How does a binder grip a surface that is both greasy and strongly acidic? The site on this DUF6894 family protein from Microvirga massiliensis mixes hydrophobic side chains on strands and helices with aspartates and glutamates, which are costly to strip of water without a polar partner. Our binder is a 124-residue nanobody. All structures and binding effects here are predicted by computer and are not experimental results.

Target sequence: MARYFFHLFGGPDVILDEDGIEIGDFEEARTEVKRTIGQLQCEDPAEASKWKGWNLEVVDRFGKVALSISLDEKPERLHSARPQL

Starting nanobody: QVKLEESGGGSVQTGGSLRLTCAASGRTDSINDMGWFRQAPGKEREFVSGINRNGDYTGYADSVKGRFTISRDNAKNTVDLQMNSLKPEDTAIYYCAASPLLLNSSREEIFSYWGQGTQVTVSS

Here is the predicted structure of the unmutated complex.
């Protein structure tokens, strides 16, 4: 279990998480964060557009960045281009 | 296209209890964080309580800690706020709020979906 802080940065705008939460399995949390952002962009583009230009930084109690991800990241092809036949 | 509807508001005397319920409908699979905010006359809206999708954490404003309990039922798509030991200072419109993002925050800016509010009045 370690405490992490979920800060949001949108250029000049900042929304800091001063409380944080205890996370036991950070790799599971990382996966869920990425899935949630991707799902939002595929299924609710109007809501996703409100976060254009915003970045999530998840930091530990020492300020070390454990995850940095754009909130307007598309669930695009993480796989390579299709092979030619 | 998430819709939130609050219920359970009303009037009680000091020391009384109320239970608020927020029912979510529409694209509920896209909801992660849910919570309650309140706004008293002439004041800014303030955080009351929040809960994540799995219920792994709950948060409370200092002014309600120990008196209010948040709980969530994902099978019914509801979040409840049990309010005990109510005080006149708890008088406000209570709003249910939800976020599609998995974020630990009591900050109103991350909540994208809002209910219409339900009045709670606590008399002396």
């Amino acid at each position: 279990m370690a405490r992490y802080f979920f800060h949001l940065f949108g250029g000049p705008d900042v929304i800091l998480d001063e409380d944080g939460i205890e996370i036991g399995d950070f790799e599971e949390a990382r996966t869920e964060v990425k899935r949630t952002i991707g799902q939002l962009q595929c299924e609710d583009p109007a809501e996703a557009s409100k976060w254009k230009g915003w970045n999530l930084e998840v930091v530990d109690r020492f300020g070390k960045v454990a995850l940095s991800i754009s909130l307007d990241e598309k669930p695009e092809r993480l796989h390579s281009a299709r092979p030619q036949l | 296209q998430v819709k939130l509807e609050e219920s359970g508001g009303g009037s009680v005397q000091t020391g009384g209890s109320l239970r608020l319920t927020c029912a979510a409908s529409g694209r509920t699979d896209s909801i992660n964080d849910m919570g309650w905010f309140r706004q008293a006359p002439g004041k800014e809206r303030e955080f009351v309580s929040g809960i994540n999708r799995n219920g792994d954490y709950t948060g409370y404003a200092d002014s309600v800690k120990g008196r209010f309990t948040i709980s969530r039922d994902n099978a019914k798509n509801t979040v409840d706020l049990q309010m005990n030991s109510l005080k006149p200072e708890d008088t406000a419109i209570y709003y249910c709020a939800a976020s599609p993002l998995l974020l630990n925050s009591s900050r109103e800016e991350i909540f994208s979906y809002w209910g219409q509010g339900t009045q709670v009045t606590v008399s002396s």

Numbering runs sequentially along each chain, not by an antibody scheme. At the start, the nanobody's CDR3 loop makes most of the contacts, reaching from the target's strand residues L8 and I15 to its helical L40 and W51, while CDR1 meets target E43 and CDR2 meets target I21. Each mutant alters the working design, the best nanobody so far.

What does P100->N/S106->Y/I110->L do? It is predicted to diminish binding, and no reliable pose emerges. In CDR3, P100 rests on target L40, while S106 and I110 only graze the target. Losing proline's rigidity or nonpolar surface could matter, but the three changes cannot be separated.

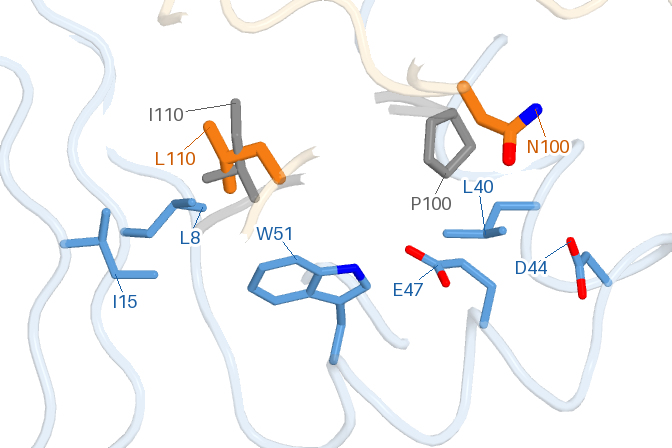
P100->N and I110->L near target L8, L40 and W51, with old side chains gray, new ones orange and target residues blue. Throughout, dashed lines are the polar contacts of just the one model drawn; the text counts only contacts that most of the models share.

How does S112->R fare on its own? It underperforms in silico, with its placement uncertain. The CDR3 serine packs against target E47 and hydrogen-bonds to it. Arginine offers a complementary charge, but may be too long for a spot that serine fills at close range.

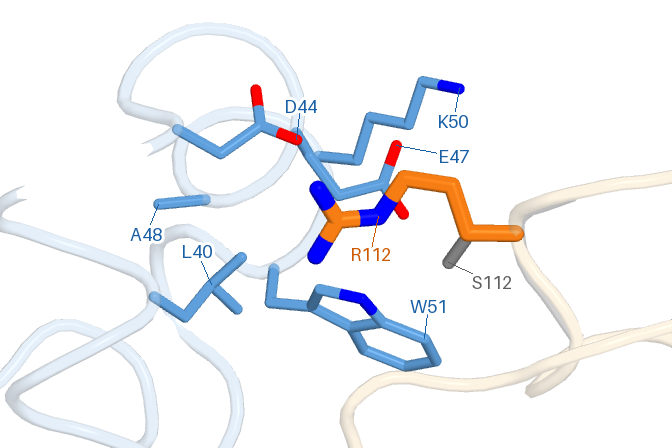
S112->R, laid onto the earlier pose, near target D44, E47 and K50.

What about D29->T/P100->V/S106->K? Predicted binding stays about level. In CDR1, T29 replaces a like-charge encounter with target E43 by a hydrogen bond. V100 keeps the contact with target L40 and adds E47, and K106 forms a salt bridge with target D19. These attractive contacts bring no clear gain, so the starting nanobody stays.

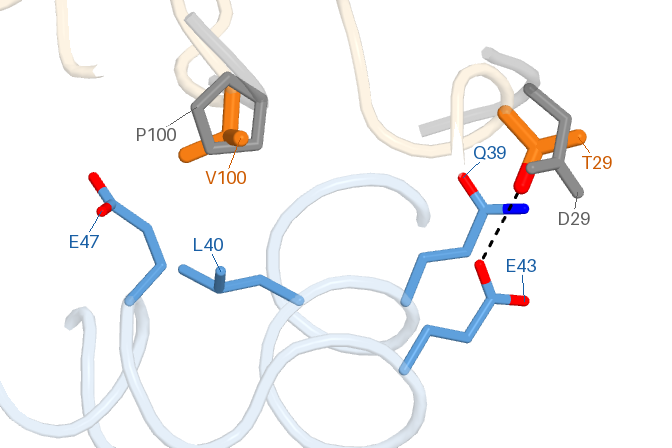
P100->V and D29->T near target L40, E43 and E47.

Where does N104->Q/S106->H/E109->Y lead? The result is computed to be unfavorable and has no trustworthy pose. N104 hydrogen-bonds to the backbone of target G20 and packs on I21, while E109 lies against target I15. All three replacements enlarge CDR3 side chains, which might crowd this edge of the site.

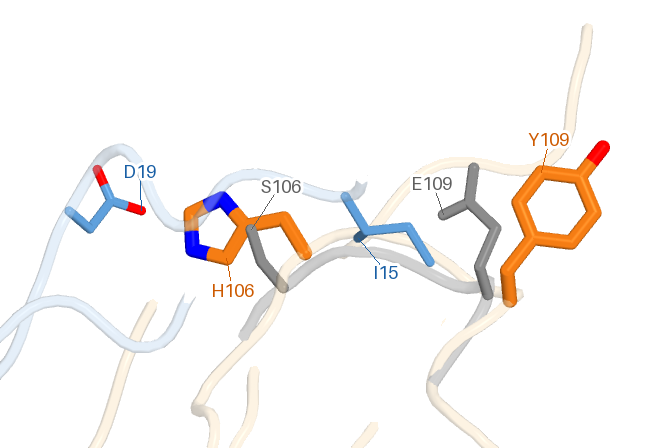
E109->Y and S106->H, laid onto the earlier pose, near target I15 and D19.

And D29->S/L101->N/N104->R? The modelled interface deteriorates, leaving the binding position unclear. Serine removes a negative charge near target E43, but arginine replaces the hydrogen-bonding N104, and a polar amide replaces the leucine on target W51. That amide is plausibly a poor partner for a broad aromatic ring.

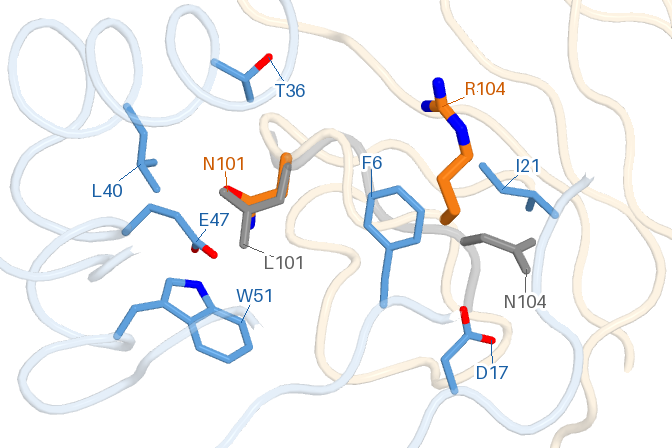
N104->R and L101->N near target D17, I21 and W51.

What happens with R27->N/Y57->S/R107->Q? Binding is predicted to diminish, with no dependable pose. R27 in CDR1 forms a salt bridge with target E43, Y57 in CDR2 covers target I21, and R107 in CDR3 hydrogen-bonds to the backbone of target F6, I15 and L16. Shorter, neutral replacements probably cannot reproduce those contacts.

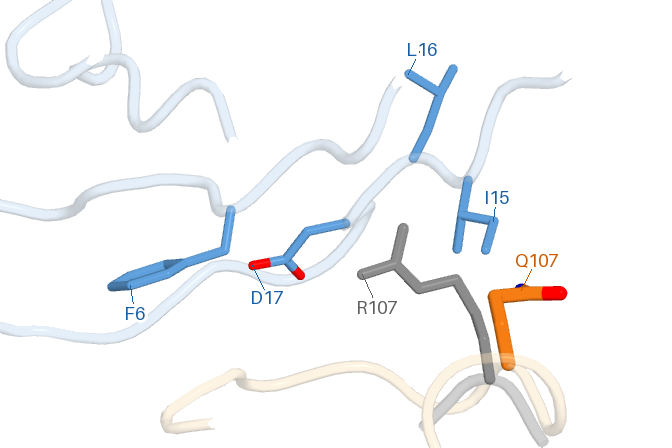
R107->Q near target F6, I15, L16 and D17.

How does Y57->I/N104->K compare? It underperforms in silico and cannot be placed with confidence. Both original side chains touch target I21, so this mutant remodels that contact from two sides. Lysine might seem suited to the nearby acidic loop, but charge alone does not ensure a fit.

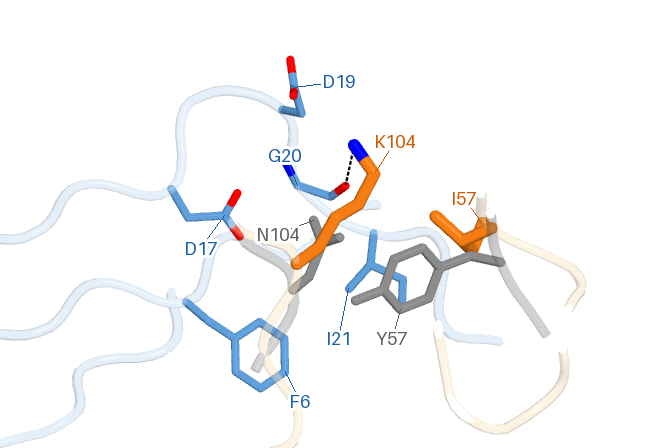
N104->K and Y57->I near target D17, D19, G20 and I21.

What is the effect of L103->E alone? The change is computed to be unfavorable, and the pose becomes doubtful. This CDR3 leucine nestles against target L8 and L56. Glutamate would bring a charge into a hydrophobic patch on an already acidic protein, a likely reason for the loss.

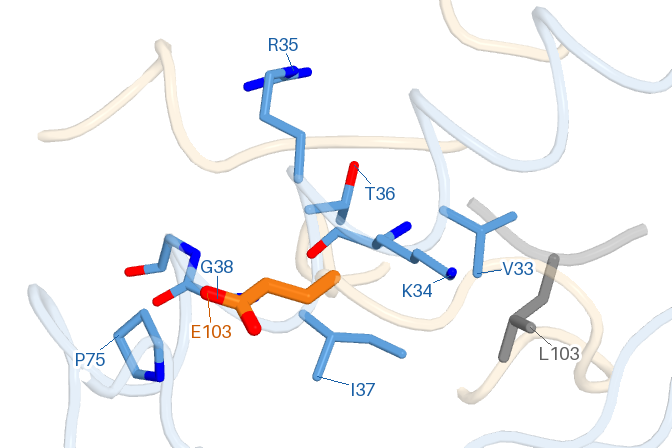
L103->E, laid onto the earlier pose, with target V33, T36 and I37 among the residues drawn.

What comes of R27->Y/R107->I? The pair is predicted to diminish binding and yields no firm pose. Tyrosine cannot form R27's salt bridge with target E43, and isoleucine's side chain cannot donate R107's hydrogen bonds to the target backbone. At least one of these arginines appears to supply more than bulk.

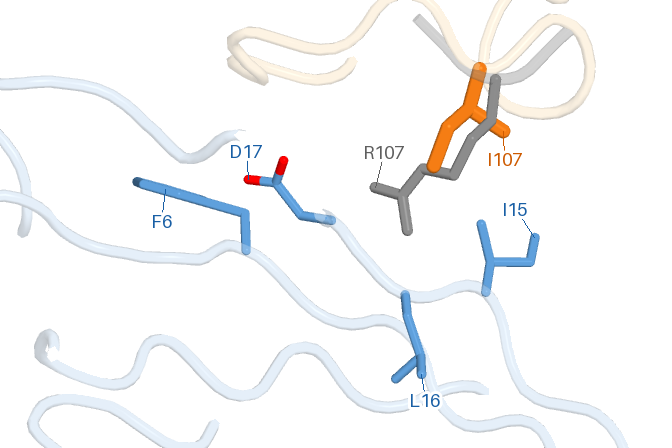
R107->I near target F6, I15, L16 and D17.

How about S30->T/L103->W/E109->I? The modelled interface deteriorates, and the arrangement is uncertain. S30 in CDR1 only brushes target Q39, and E109 packs on target I15. Tryptophan keeps position 103 hydrophobic but may be too large beside target L8 and L56, though the other changes could contribute.

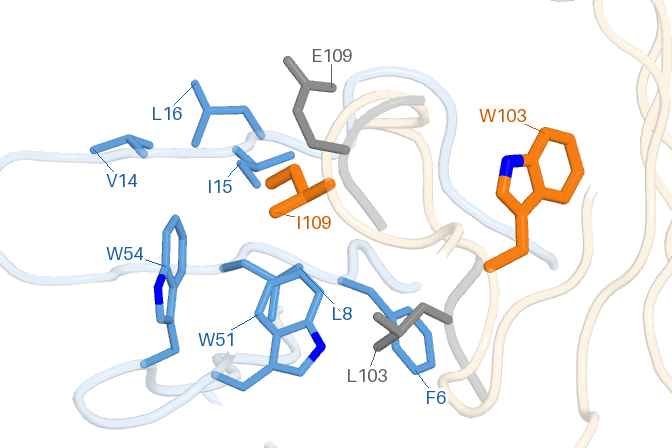
E109->I and L103->W, laid onto the earlier pose, near target L8, I15 and W51.

What does N104->M/S106->I bring? Computed binding is essentially unchanged. M104 gives up the hydrogen bond to target G20 but packs on I21 and I23, and I106 settles against target D19. In this pose, extra packing may offset the lost bond. The starting nanobody remains the working design.

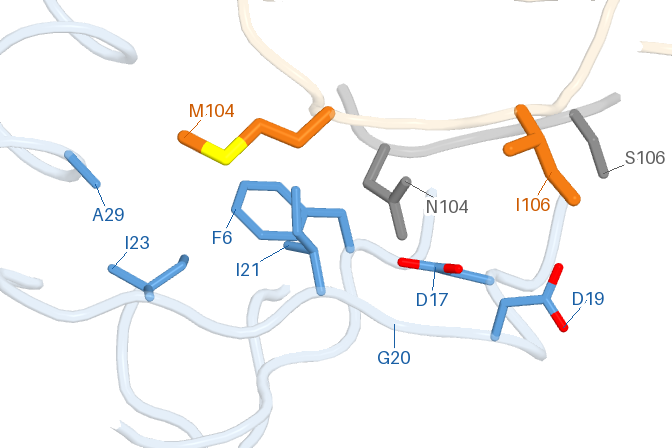
N104->M and S106->I near target D19, G20, I21 and I23.

What follows from N32->S/L101->F? The modelled interface improves. Where L101 packs only on target W51, F101 reaches target I37, L40, W51 and L71, suggesting that the ring fills a hydrophobic hollow more fully. The nanobody's position 32, in CDR1, touches the target only lightly before and after, while its R53 gains a salt bridge with target E32. Neither change is tested alone, and both enter the working design.

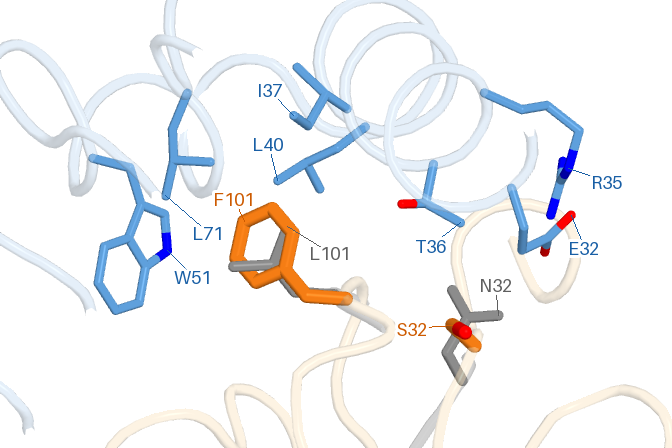
L101->F and N32->S near target E32, I37, L40, W51 and L71.

How does R53->N/L102->N/Y113->W turn out? It performs about the same in silico and is not kept. N53 in CDR2 loses the salt bridge with target E32 but also escapes repulsion from target R35. N102 loosens the packing on target A29, E32 and V33, and W113 loses tyrosine's hydrogen bond to target D44. The contacts do not fully explain why this costs so little.

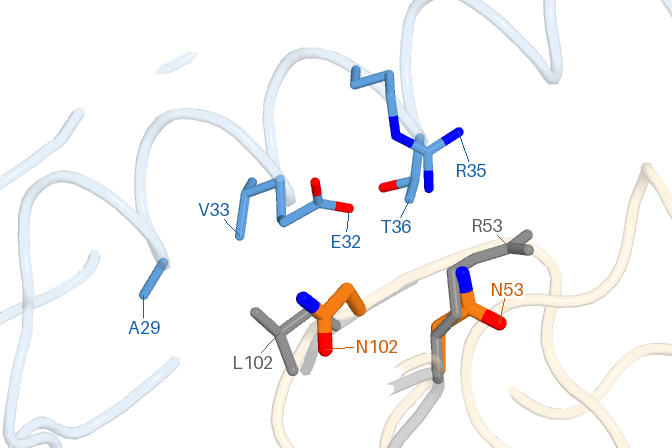
L102->N and R53->N near target A29, E32, V33 and R35.

What does D33->L/N54->S/P100->R do? It is predicted to boost binding greatly, and the pose shifts. Proline packs only on target L40, whereas R100 lays its stem along target T36 and L40 and forms salt bridges with D44 and E47. A nonpolar stem with a positive tip suits this mixed surface.

The nanobody's positions 33 and 54 make no lasting target contact before or after, but could influence loop shape, so arginine cannot take sole credit. In the new pose, its D29 is no longer close to target E43, and L102 packs on target F6. All three changes carry forward.

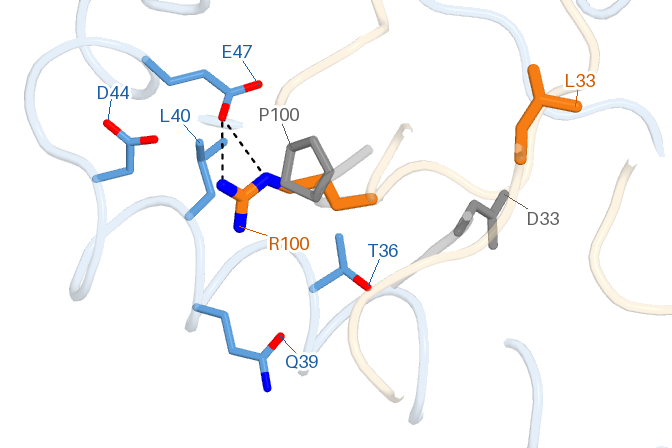
P100->R and D33->L with target T36, L40, D44 and E47.

Where does S30->T/L102->F/S105->R land? It is computed to be strongly unfavorable, with no credible pose. S30 now hydrogen-bonds to target Q39, L102 packs on target F6 and E32, and S105 skims target I15, L16 and E18. Each replacement is larger, so crowding is a possible cause.

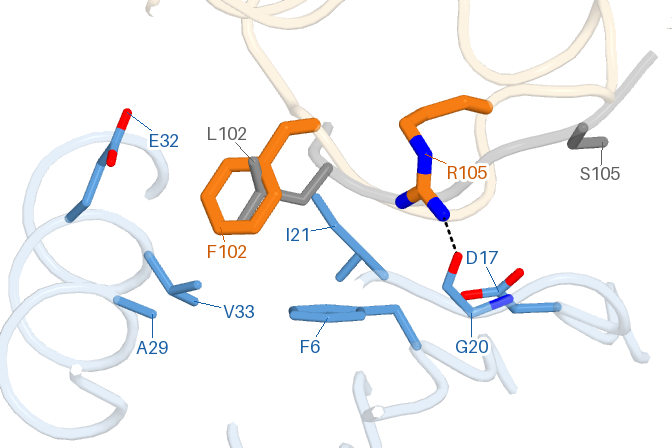
L102->F and S105->R near target F6, D17, E32 and V33.

What about S32->Y by itself? This mutant outperforms the working design in silico. The CDR1 serine has no persistent target contact, whereas tyrosine reaches target I21, probably shielding its hydrophobic surface from water. The nanobody's F101 also gains packing on target L40, while L103 leaves target I15. Y32 joins the working design.

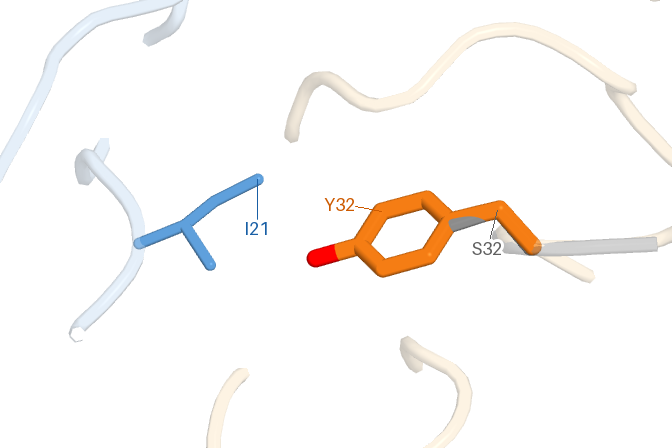
S32->Y beside target I21.

How does N104->M/S106->H fare? The modelled interface deteriorates sharply. N104 now hydrogen-bonds through its backbone to target D17 and E18, packs on D19 and bonds to the G20 backbone, while S106 hydrogen-bonds to target E18. M104 merely grazes target D17, and H106 holds no stable contact. Methionine was tolerated earlier alongside I106, so the cost may come from histidine or from the richer network in this pose.

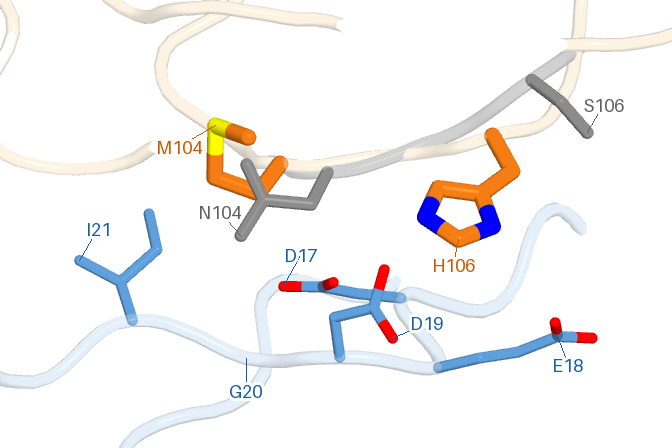
N104->M and S106->H near target D17, E18, D19 and G20.

What results from D56->N/L102->P/N104->R? Binding is predicted to diminish steeply, and the pose is unresolved. The nanobody's D56, in CDR2, has no regular target contact, but L102 packs on target F6 and I21. Proline could distort CDR3 there, and arginine could upset N104's hydrogen bonds to the target's acidic loop.

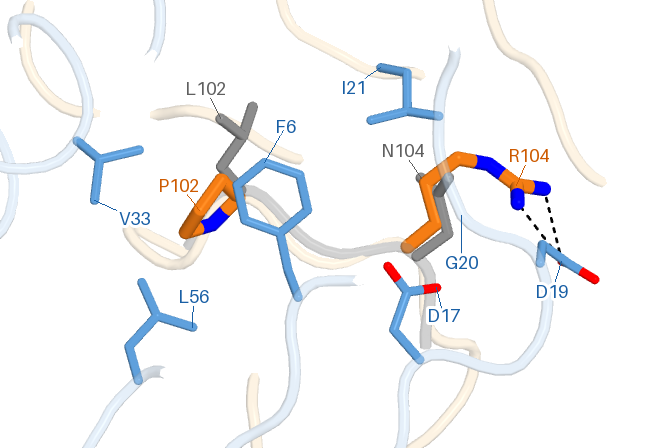
N104->R and L102->P near target F6, D17, G20 and I21.

And what of L103->F? It underperforms in silico by a wide margin. Phenylalanine keeps leucine's contacts with target F6 and L8 but loses D17. Its neighbors suffer too: L102 leaves target I21, N104 loses its backbone bond to target D17, and R100 trades target E47 for E43. The rigid ring apparently displaces the loop, so hydrophobicity alone is not enough.

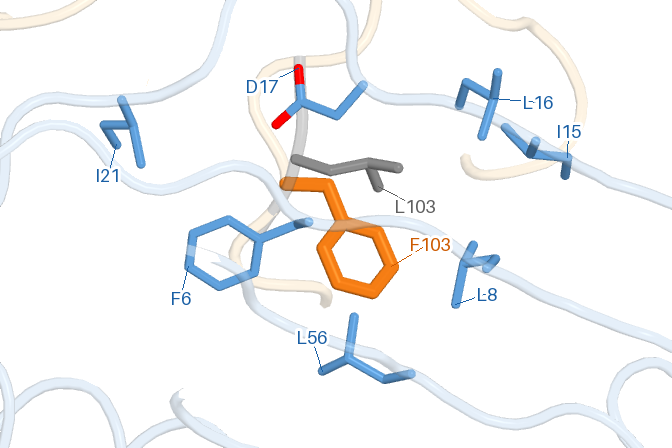
L103->F near target F6, L8, D17 and I21.

The best design overall carries N32->Y/D33->L/N54->S/P100->R/L101->F relative to the start. It is predicted to bind far better, with a confidently modelled interface.

Final nanobody: QVKLEESGGGSVQTGGSLRLTCAASGRTDSIYLMGWFRQAPGKEREFVSGINRSGDYTGYADSVKGRFTISRDNAKNTVDLQMNSLKPEDTAIYYCAASRFLLNSSREEIFSYWGQGTQVTVSS

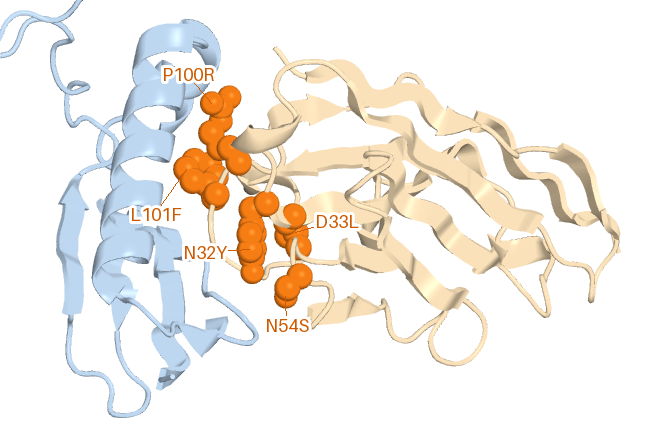
The final complex, with the target pale blue, the nanobody pale orange and side chains that differ from the start as orange spheres.

The predictions favor a CDR3 that matches both sides of this target's chemistry. Arginine at 100 spans target L40 and the acidic D44 and E47, phenylalanine at 101 covers target L40, W51 and L71, and leucine at 103 fits against target F6 and L8. L102 adds packing but looks less essential. The small polar N104 and S106 hydrogen-bond to the target's D17 to G20 loop, R107 to the target backbone at V14, and S112 to target E47. Outside CDR3, the models favor tyrosine at 32 against target I21, and the nanobody's R27 and R53 pair with target E43 and E32.

They disfavor charge or aromatic bulk at 103 and arginine at 112. Less certainly, since these changes come in groups, they argue against replacing R107 or enlarging 104 and 106 once their hydrogen bonds are in place. Even on this acidic target, added positive charge is predicted to help only where the side chain also fits.